Q: The target is the VWFD domain of rabbit zonadhesin.

Target sequence: DQCSIFGGPHYRTFDRFSFGFRGRMTYVLIKTVDELPDGVERLLVQARNKMYPPWNKVFLQEIITTVYGYKVQLQRDLVLVVNNQKMAVPYKPEDRLRVSMQGQRLFLITDFEMVVSFDGRNAAVITLPSMYQGLVRGLCGNYDSDRRNEMMLPNGAITTNVDVFGNSWEVKTEDSV

Starting minibinder: SEEEEIKRFLKMSNRELAIALKKFKRKYEYELKSGKGMSKERRKYVKEMLRLVKEVLEILLDQ

Modelled complex:
């Protein structure tokens, strides 16, 4: 199934729940739970947003994917950064993942059928195979086919308030310094 | 008021915003071209505003 971000920003989760959330920071879209079955790769996908003060509009700036020890940033204007270095596209460091450009979109493709795409402007789509069902959390939801519990906080509590949900998944810079 | 302007921009669709930003772009471009007597501070502000207007237009118009 797919999680998508577009205009607004608006979010559509793996379980087809849609919401608008105007958070202007970096947020966790997909984070694997601590205990994973054998054969399920650990994954973190984040969205960095930017607020444009004169008009108070928020737009997606990059999708950051951490997988296989790589940090892959698909950035505005179709720029690829891998492990903090700008890279040419196509990019294939090994058989497990590659990045390509198709139709004015960047595509990160892994060997387990994950696809992350970004048009470099305001639209991103993440495709995640069904083996991740119930094994992920974040703004893309918990991927459990139940929209009633979609807005789950990091601590496992369920909210119906979009802003509480969205803000709970903000990446805090204090932990990184 | 400025508060009312902010509320108006928040209610705009992306298409409406793009139309408004094209007008701002023309205004700022004209001001830079014809800006005799423009302070250094005003010129810096207008250049930054024009940069932001262009950036958002690129996002909205997929150019």
């Amino acid at each position: 199934d797919q999680c998508s971000i577009f205009g607004g920003p608006h979010y559509r989760t793996f379980d087809r729940f849609s919401f608008g959330f105007r958070g202007r920071m970096t947020y966790v879209l997909i984070k694997t739970v601590d205990e994973l079955p054998d054969g399920v790769e650990r994954l973190l996908v984040q969205a960095r947003n930017k607020m444009y003060p004169p008009w108070n509009k928020v737009f997606l700036q990059e999708i950051i994917t951490t997988v296989y020890g790589y940090k892959v940033q698909l950035q505005r204007d179709l720029v690829l950064v891998v492990n903090n270095q700008k890279m040419a596209v196509p990019y294939k460091p090994e058989d497990r993942l590659r990045v390509s450009m198709q139709g004015q979109r960047l595509f990160l493709i892994t060997d387990f059928e994950m696809v992350v795409s970004f048009d470099g402007r305001n639209a991103a789509v993440i495709t995640l195979p069904s083996m991740y069902q119930g094994l992920v959390r974040g703004l893309c939801g918990n991927y459990d086919s139940d929209r009633r519990n979609e807005m789950m906080l990091p601590n496992g509590a369920i909210t119906t308030n979009v802003d509480v949900f969205g803000n709970s998944w903000e990446v805090k810079t204090e932990d990184s310094v | 008021s400025e508060e009312e302007e902010i509320k108006r921009f928040l209610k705009m669709s992306n298409r409406e915003l793009a139309i408004a930003l094209k007008k701002f772009k023309r205004k700022y471009e004209y001001e830079l071209k014809s800006g005799k007597g423009m302070s250094k501070e005003r010129r810096k502000y207008v250049k930054e505003m024009l940069r932001l207007v262009k950036e958002v237009l690129e996002i909205l118009l997929d150019q």

A: All structures and outcomes here are computed, not measured, with each effect judged by comparing scores for predicted interfaces.

Q: The first trial makes F9V and E58Y in the binder. What do they do?

A: Phe9 is in helix 1 and Glu58 in helix 3, and neither has reliable contacts, because the starting design cannot be placed on the target with confidence. The double mutant ranks just as poorly. Its placement is also uncertain, so the start remains the current lead.

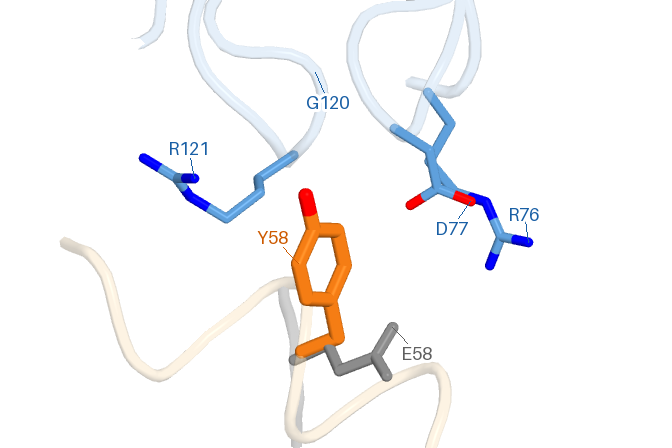
E58Y near target Arg76, Asp77, Gly120 and Arg121, with the old side chain gray, the new one orange and target residues blue. Only one of the repeated predictions is pictured each time, with dashes for its possible hydrogen bonds; the discussion ignores those that don't recur across predictions.

Q: What about L17W?

A: Leu17, in binder helix 2, likewise has no assignable partner. The ranking stays equally low. Tryptophan offers a larger surface, but no dependable binding mode emerges.

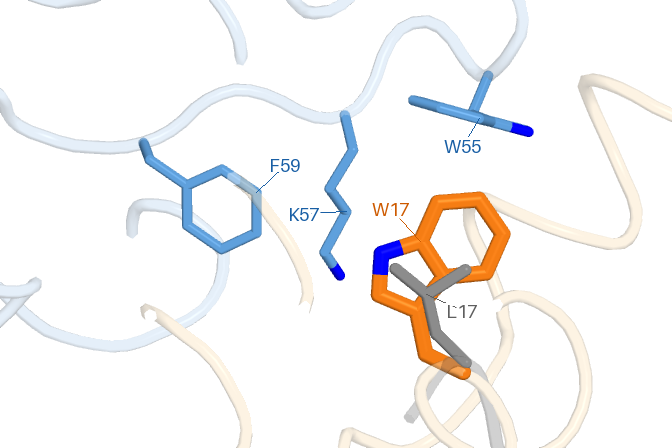
L17W beside target Trp55, Lys57 and Phe59.

Q: And L21V, in the same helix?

A: What Leu21 touches is unknown at this stage. Valine is neither superior nor inferior by the score. The binder still has no settled position, and leucine stays.

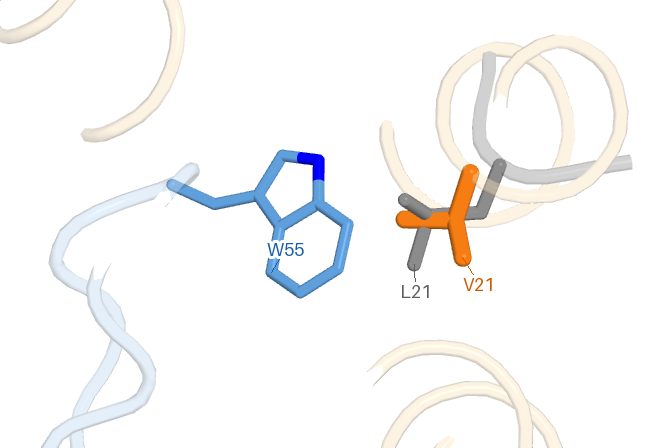
L21V with target Trp55.

Q: How does M12W fare?

A: Met12 lies in the loop after binder helix 1, its contacts also undefined. This variant ranks as poorly as the start. The complex remains too uncertain to interpret, and the mutation is dropped.

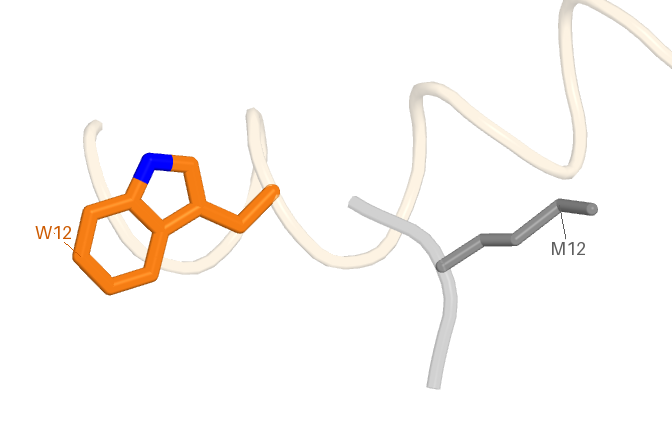
M12W, with the old binder laid onto the new pose and no target residue close enough to draw.

Q: What happens with L10E?

A: Leu10 is a hydrophobic residue in binder helix 1 with no established partner. With glutamate, the modelled interaction gets stronger, and this becomes the current lead. The binder now has a defined position: its Glu10 forms a salt bridge with target Arg22, rests against Asn56 and makes a backbone hydrogen bond to Lys57. A polar side chain probably suits these polar neighbours better than leucine does.

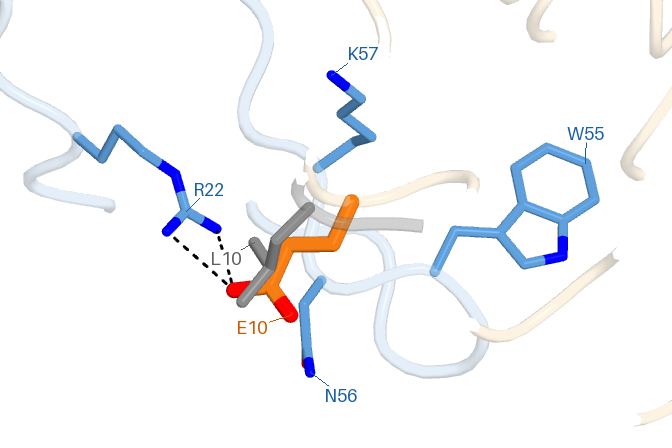
L10E among target Arg22, Trp55, Asn56 and Lys57.

Q: With Glu10 in place, what does L52I do?

A: Leu52, in binder helix 3, sits against target Tyr52, Pro54 and Trp55. Predicted affinity falls, so leucine is kept. With isoleucine, the binder's placement becomes uncertain again. The two residues are the same size, but isoleucine branches closer to the backbone, which may fit these rings less well.

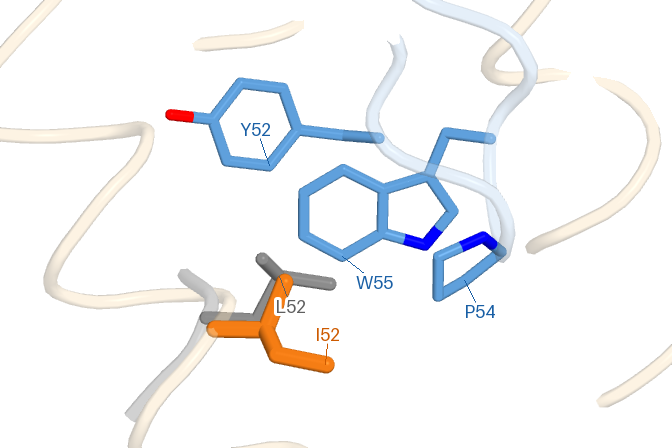
L52I facing target Tyr52, Pro54 and Trp55.

Q: How about F9M together with L17F?

A: Binder Phe9 leans on target Trp55 and has a backbone hydrogen bond to Lys57, while binder Leu17 touches that same lysine. The pair ranks far better and joins Glu10 in the current lead.

Met9 keeps the contact with target Trp55, and Phe17 reaches Trp55, Lys57 and Phe59. Elsewhere, binder Ile6 and Met49 meet target Pro54, and binder Glu55 gains a salt bridge to target Lys50, although binder Met49 and Val56 leave Trp55. The new ring at position 17 plausibly fills out an aromatic cluster, but the mutations come together, so neither can take the credit alone.

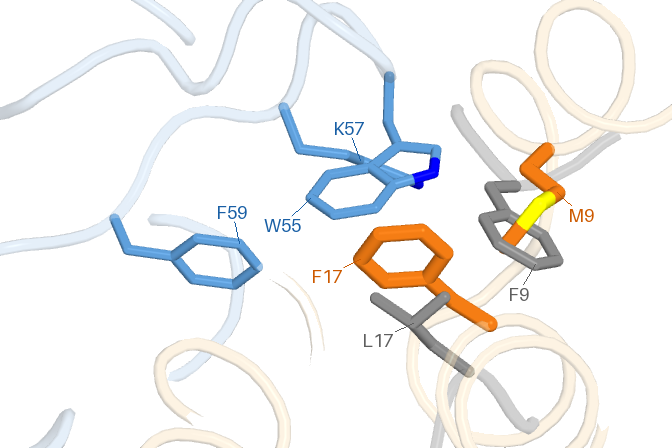
L17F and F9M with target Trp55, Lys57 and Phe59.

Q: E58K reverses a charge. What follows?

A: Binder Glu58 sits near the similarly negative target Asp77 and makes a backbone hydrogen bond to Arg121. The reversal is predicted to be harmless but no real help, and it is not kept. Lys58 does form a salt bridge with Asp77. Binder Ile59 and Leu60 also gain backbone hydrogen bonds to target Arg121, while Ile59 loses one to Asn122. Water may screen these charges enough that their pairing matters little.

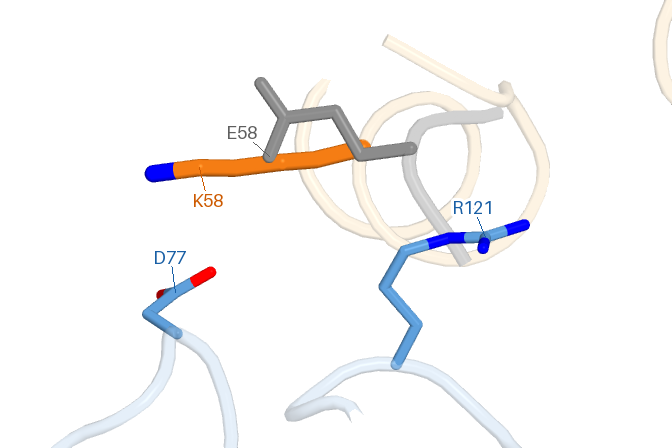
E58K beside target Asp77 and Arg121.

Q: What is the effect of I6L?

A: Ile6, in binder helix 1, rests on target Pro54. The leucine variant is inferior by the score and is set aside. Leu6 only grazes Pro54 and Trp55, and a new contact between binder Leu61 and target Arg121 does not compensate. Isoleucine's shape seems to meet the proline ring more closely.

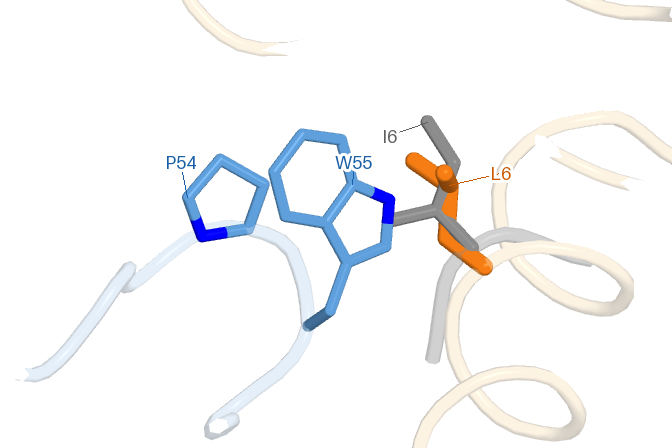
I6L near target Pro54 and Trp55.

Q: And V56G?

A: Val56, in binder helix 3, lies against target Tyr52 and Phe59. The modelled interaction gets much weaker, so valine stays. Glycine holds no lasting contact with the target. Binder helix 1 is affected too: Ile6 trades target Pro54 for Trp55, Glu10 loses its hydrogen bonds to target Asn56 and Lys57, and Lys11 approaches the like-charged target Arg22. Removing the side chain probably leaves a gap by the aromatic rings, and glycine may also loosen the helix.

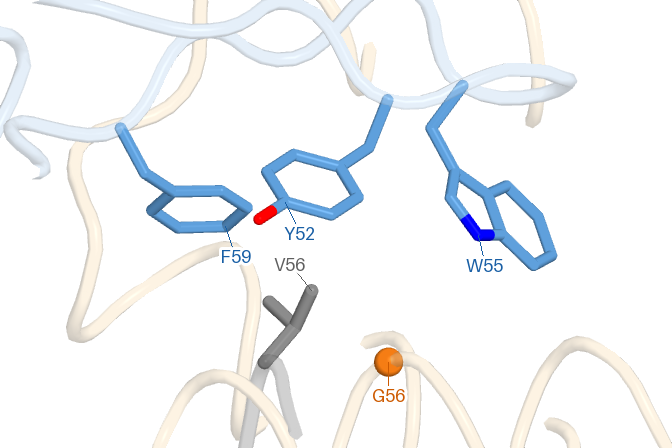
V56G with target Tyr52, Trp55 and Phe59.

Q: What does E10Q change?

A: In the current lead, binder Glu10 touches target Trp55 and Asn56, with a hydrogen bond to Asn56 and a backbone one to Lys57. Predicted affinity is about level, and glutamate is retained. Gln10 keeps the packing and the Lys57 bond, and hydrogen bonds to the backbone of target Pro54. Meanwhile, target Arg76 switches its salt bridge from binder Glu55 to Glu58. This suggests that position 10 can do without a charge if it stays polar and similar in shape.

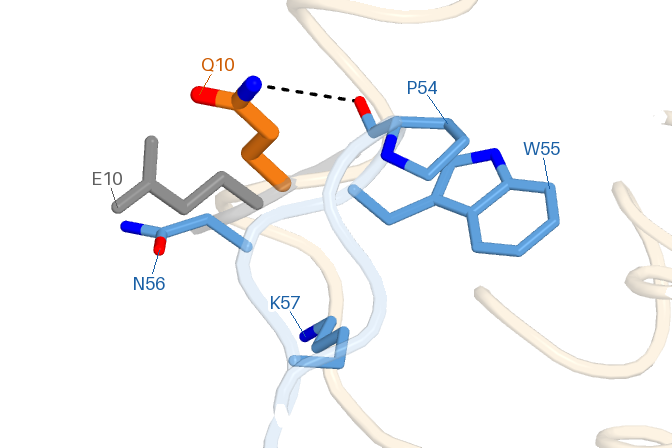
E10Q beside target Pro54, Trp55, Asn56 and Lys57.

Q: How do E10Y and F17Y do together?

A: Binder Glu10 engages the target's Trp55 to Lys57 stretch, and binder Phe17 contacts Trp55, Lys57 and Phe59. The double mutant ranks far worse and is dropped. It has no trustworthy placement, so contacts cannot explain the result. A bulky ring at position 10 or a buried hydroxyl at 17 could be responsible, but this trial does not separate them.

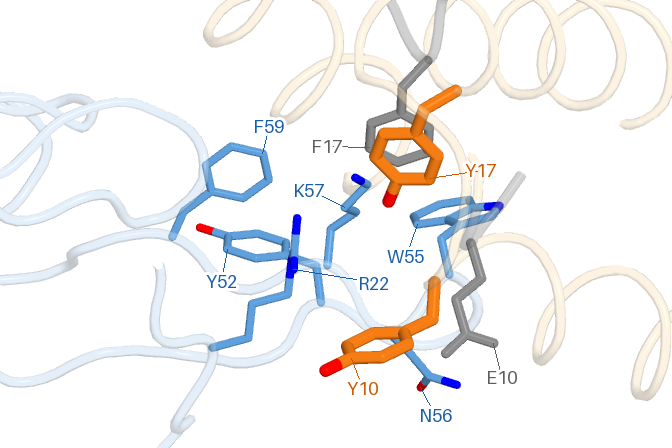
E10Y and F17Y among target Arg22, Tyr52, Trp55, Asn56, Lys57 and Phe59.

Q: Back at binder position 56, what about V56M?

A: Valine there touches target Tyr52 and Phe59. Methionine is predicted to be harmful, though less so than glycine, and is not adopted. It keeps both partners and adds target Trp55, but binder Phe17 loses target Phe59, and binder Leu52 loses target Tyr52 and Pro54. The longer chain appears to displace its neighbours. With the glycine result, this points to a space sized for a compact side chain.

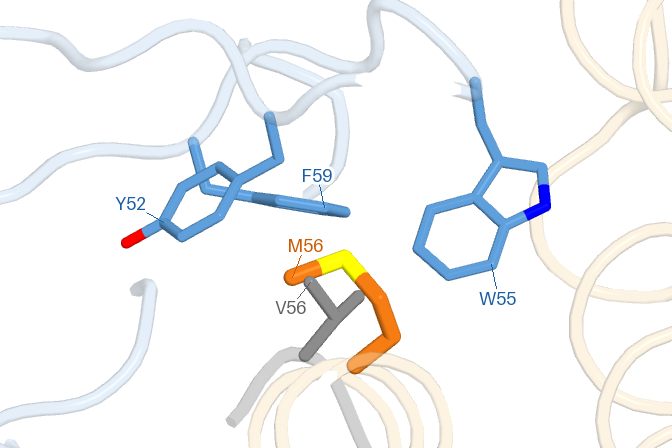
V56M facing target Tyr52, Trp55 and Phe59.

Q: How does L52F compare with the current lead?

A: Binder Leu52 nestles among target Tyr52, Pro54 and Trp55. Phenylalanine ranks worse, and leucine remains. The ring keeps those partners and adds target Pro53, while the binder's C-terminal end gains contacts with target Arg121, so the contacts alone do not explain the loss. Since isoleucine also ranks worse here, leucine's particular shape may be what matters.

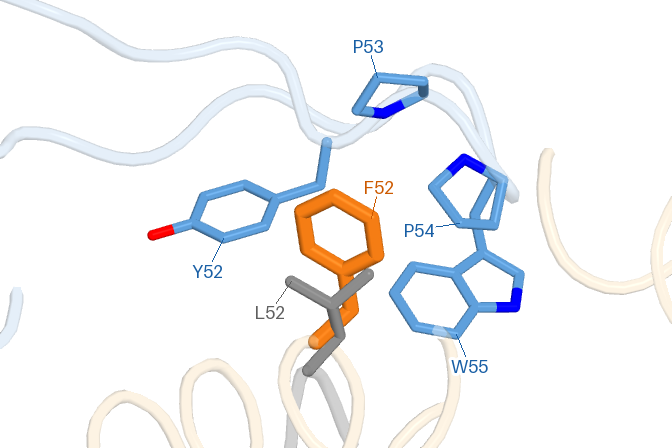
L52F with target Tyr52, Pro53, Pro54 and Trp55.

Q: What comes of L21Y?

A: Binder Leu21 now lies against target Trp55. Predicted affinity falls sharply, and the mutation is discarded. Tyr21 hydrogen bonds to the backbone of target Pro53 and touches Pro54, Trp55 and Lys57, but the binder shifts. Its Glu2 and Ile6 pick up target Arg22, while Ile6 leaves target Pro54, Met9 leaves Trp55, and Glu10 loses its hydrogen bond to Asn56. Making room for tyrosine seems to cost the fit of helix 1.

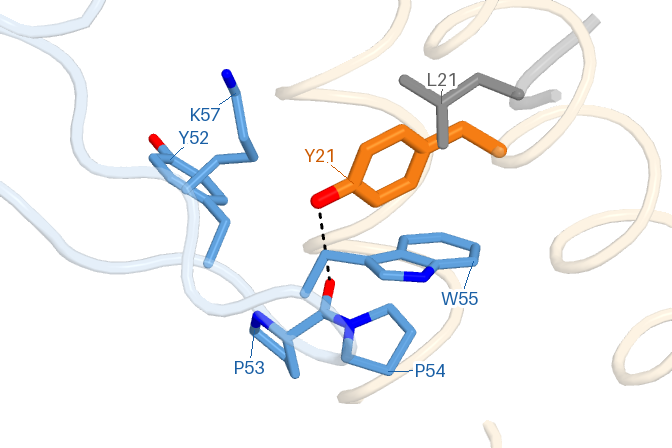
L21Y near target Tyr52, Pro53, Pro54, Trp55 and Lys57.

Q: And the combination of E10I and F17V?

A: Binder Glu10 hydrogen bonds to target Asn56 and Lys57, and binder Phe17 spans Trp55, Lys57 and Phe59. This variant is far inferior by the score, so neither mutation is kept. Ile10 retains Trp55 and the backbone bond to Lys57 but loses Asn56, and Val17 hardly reaches Lys57. Binder Leu52 also comes away from target Tyr52 and Pro54. Lost polar bonding and lost aromatic packing may both contribute, in unknown shares.

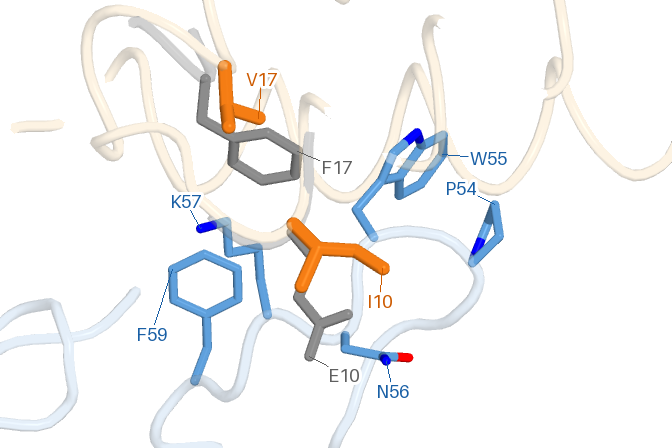
E10I and F17V with target Pro54, Trp55, Asn56, Lys57 and Phe59.

Q: What does D62G do?

A: Asp62, in the binder's tail after helix 3, forms a salt bridge with target Arg121. Predicted affinity rises slightly, making this the current lead. Gly62 only brushes Arg121, but binder Ile59 gains a backbone hydrogen bond to it. A more flexible tail may let the helix end settle, though that bond also appears with E58K and L52F, so it is at best a partial explanation.

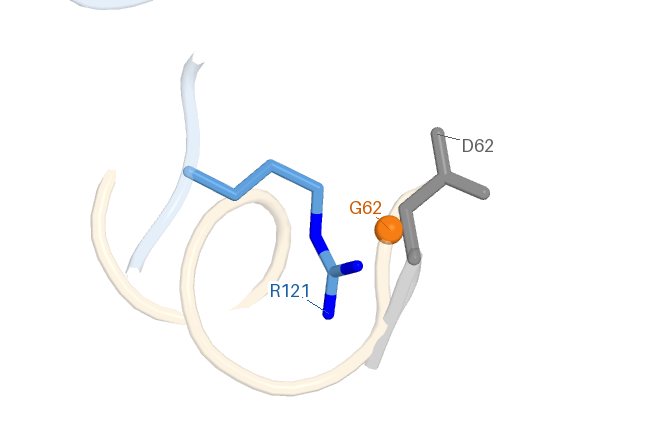
D62G beside target Arg121.

Q: And L61E, next door?

A: Leu61, at the end of binder helix 3, makes only glancing contact with target Arg121. The ranking is essentially unchanged, and leucine stays. Glu61 is just as marginal and forms no salt bridge, while binder Ile59 loses its backbone bond to Arg121. The position probably lies too far out for its side chain to matter much.

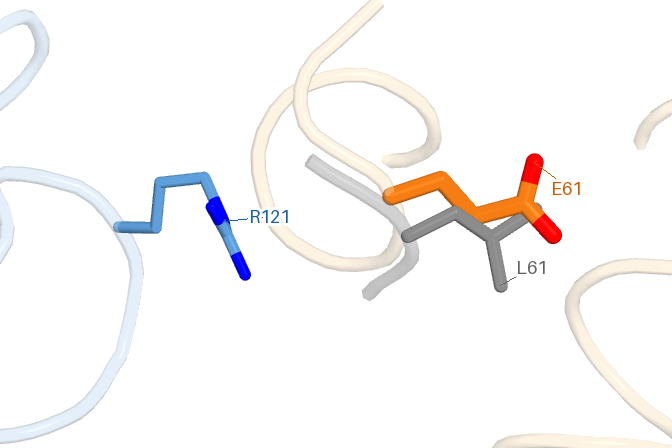
L61E near target Arg121.

Q: Which design ranks best overall?

A: The one carrying F9M, L10E, L17F and D62G. It ranks far better than the start, and its interface is predicted with confidence.

Its sequence: SEEEEIKRMEKMSNREFAIALKKFKRKYEYELKSGKGMSKERRKYVKEMLRLVKEVLEILLGQ

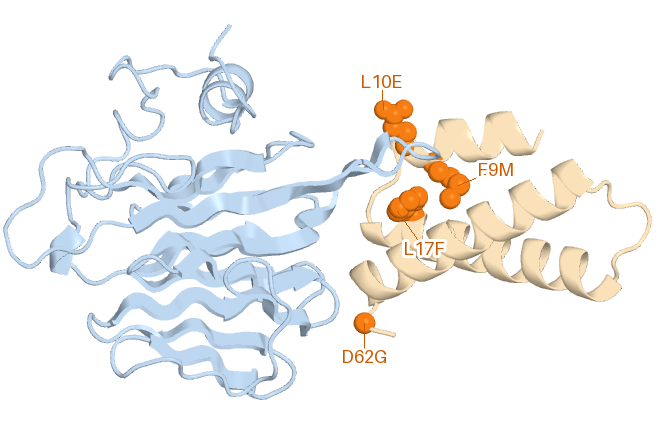
The whole final complex, with the target pale blue, the binder pale orange and side chains that differ from the start as orange spheres.

Q: What does this target want from a binder?

A: The predictions favor a closely fitted hydrophobic surface around target Tyr52, Pro54, Trp55 and Phe59. On the binder, that means an aromatic Phe17 together with Met9, isoleucine at 6, leucines at 21 and 52, and a compact valine at 56, supported by Met49, Val53, Ile59 and Leu60.

Around that patch they favor polar contacts: glutamate or glutamine at binder position 10 beside target Asn56, binder Glu55 pairing with target Lys50 and Arg76, and backbone hydrogen bonds from the end of helix 3 to target Arg121 and Asn122. Charge matching at binder positions 58, 61 and 62 brings no clear predicted benefit.

They argue against extra bulk at binder positions 21, 52 and 56, altered branching at 6 and 52, glycine at 56, and replacing Glu10 and Phe17 together with tyrosines or with isoleucine and valine. Here, a side chain that touches more of the target often ranks worse than one that fits alongside its neighbours.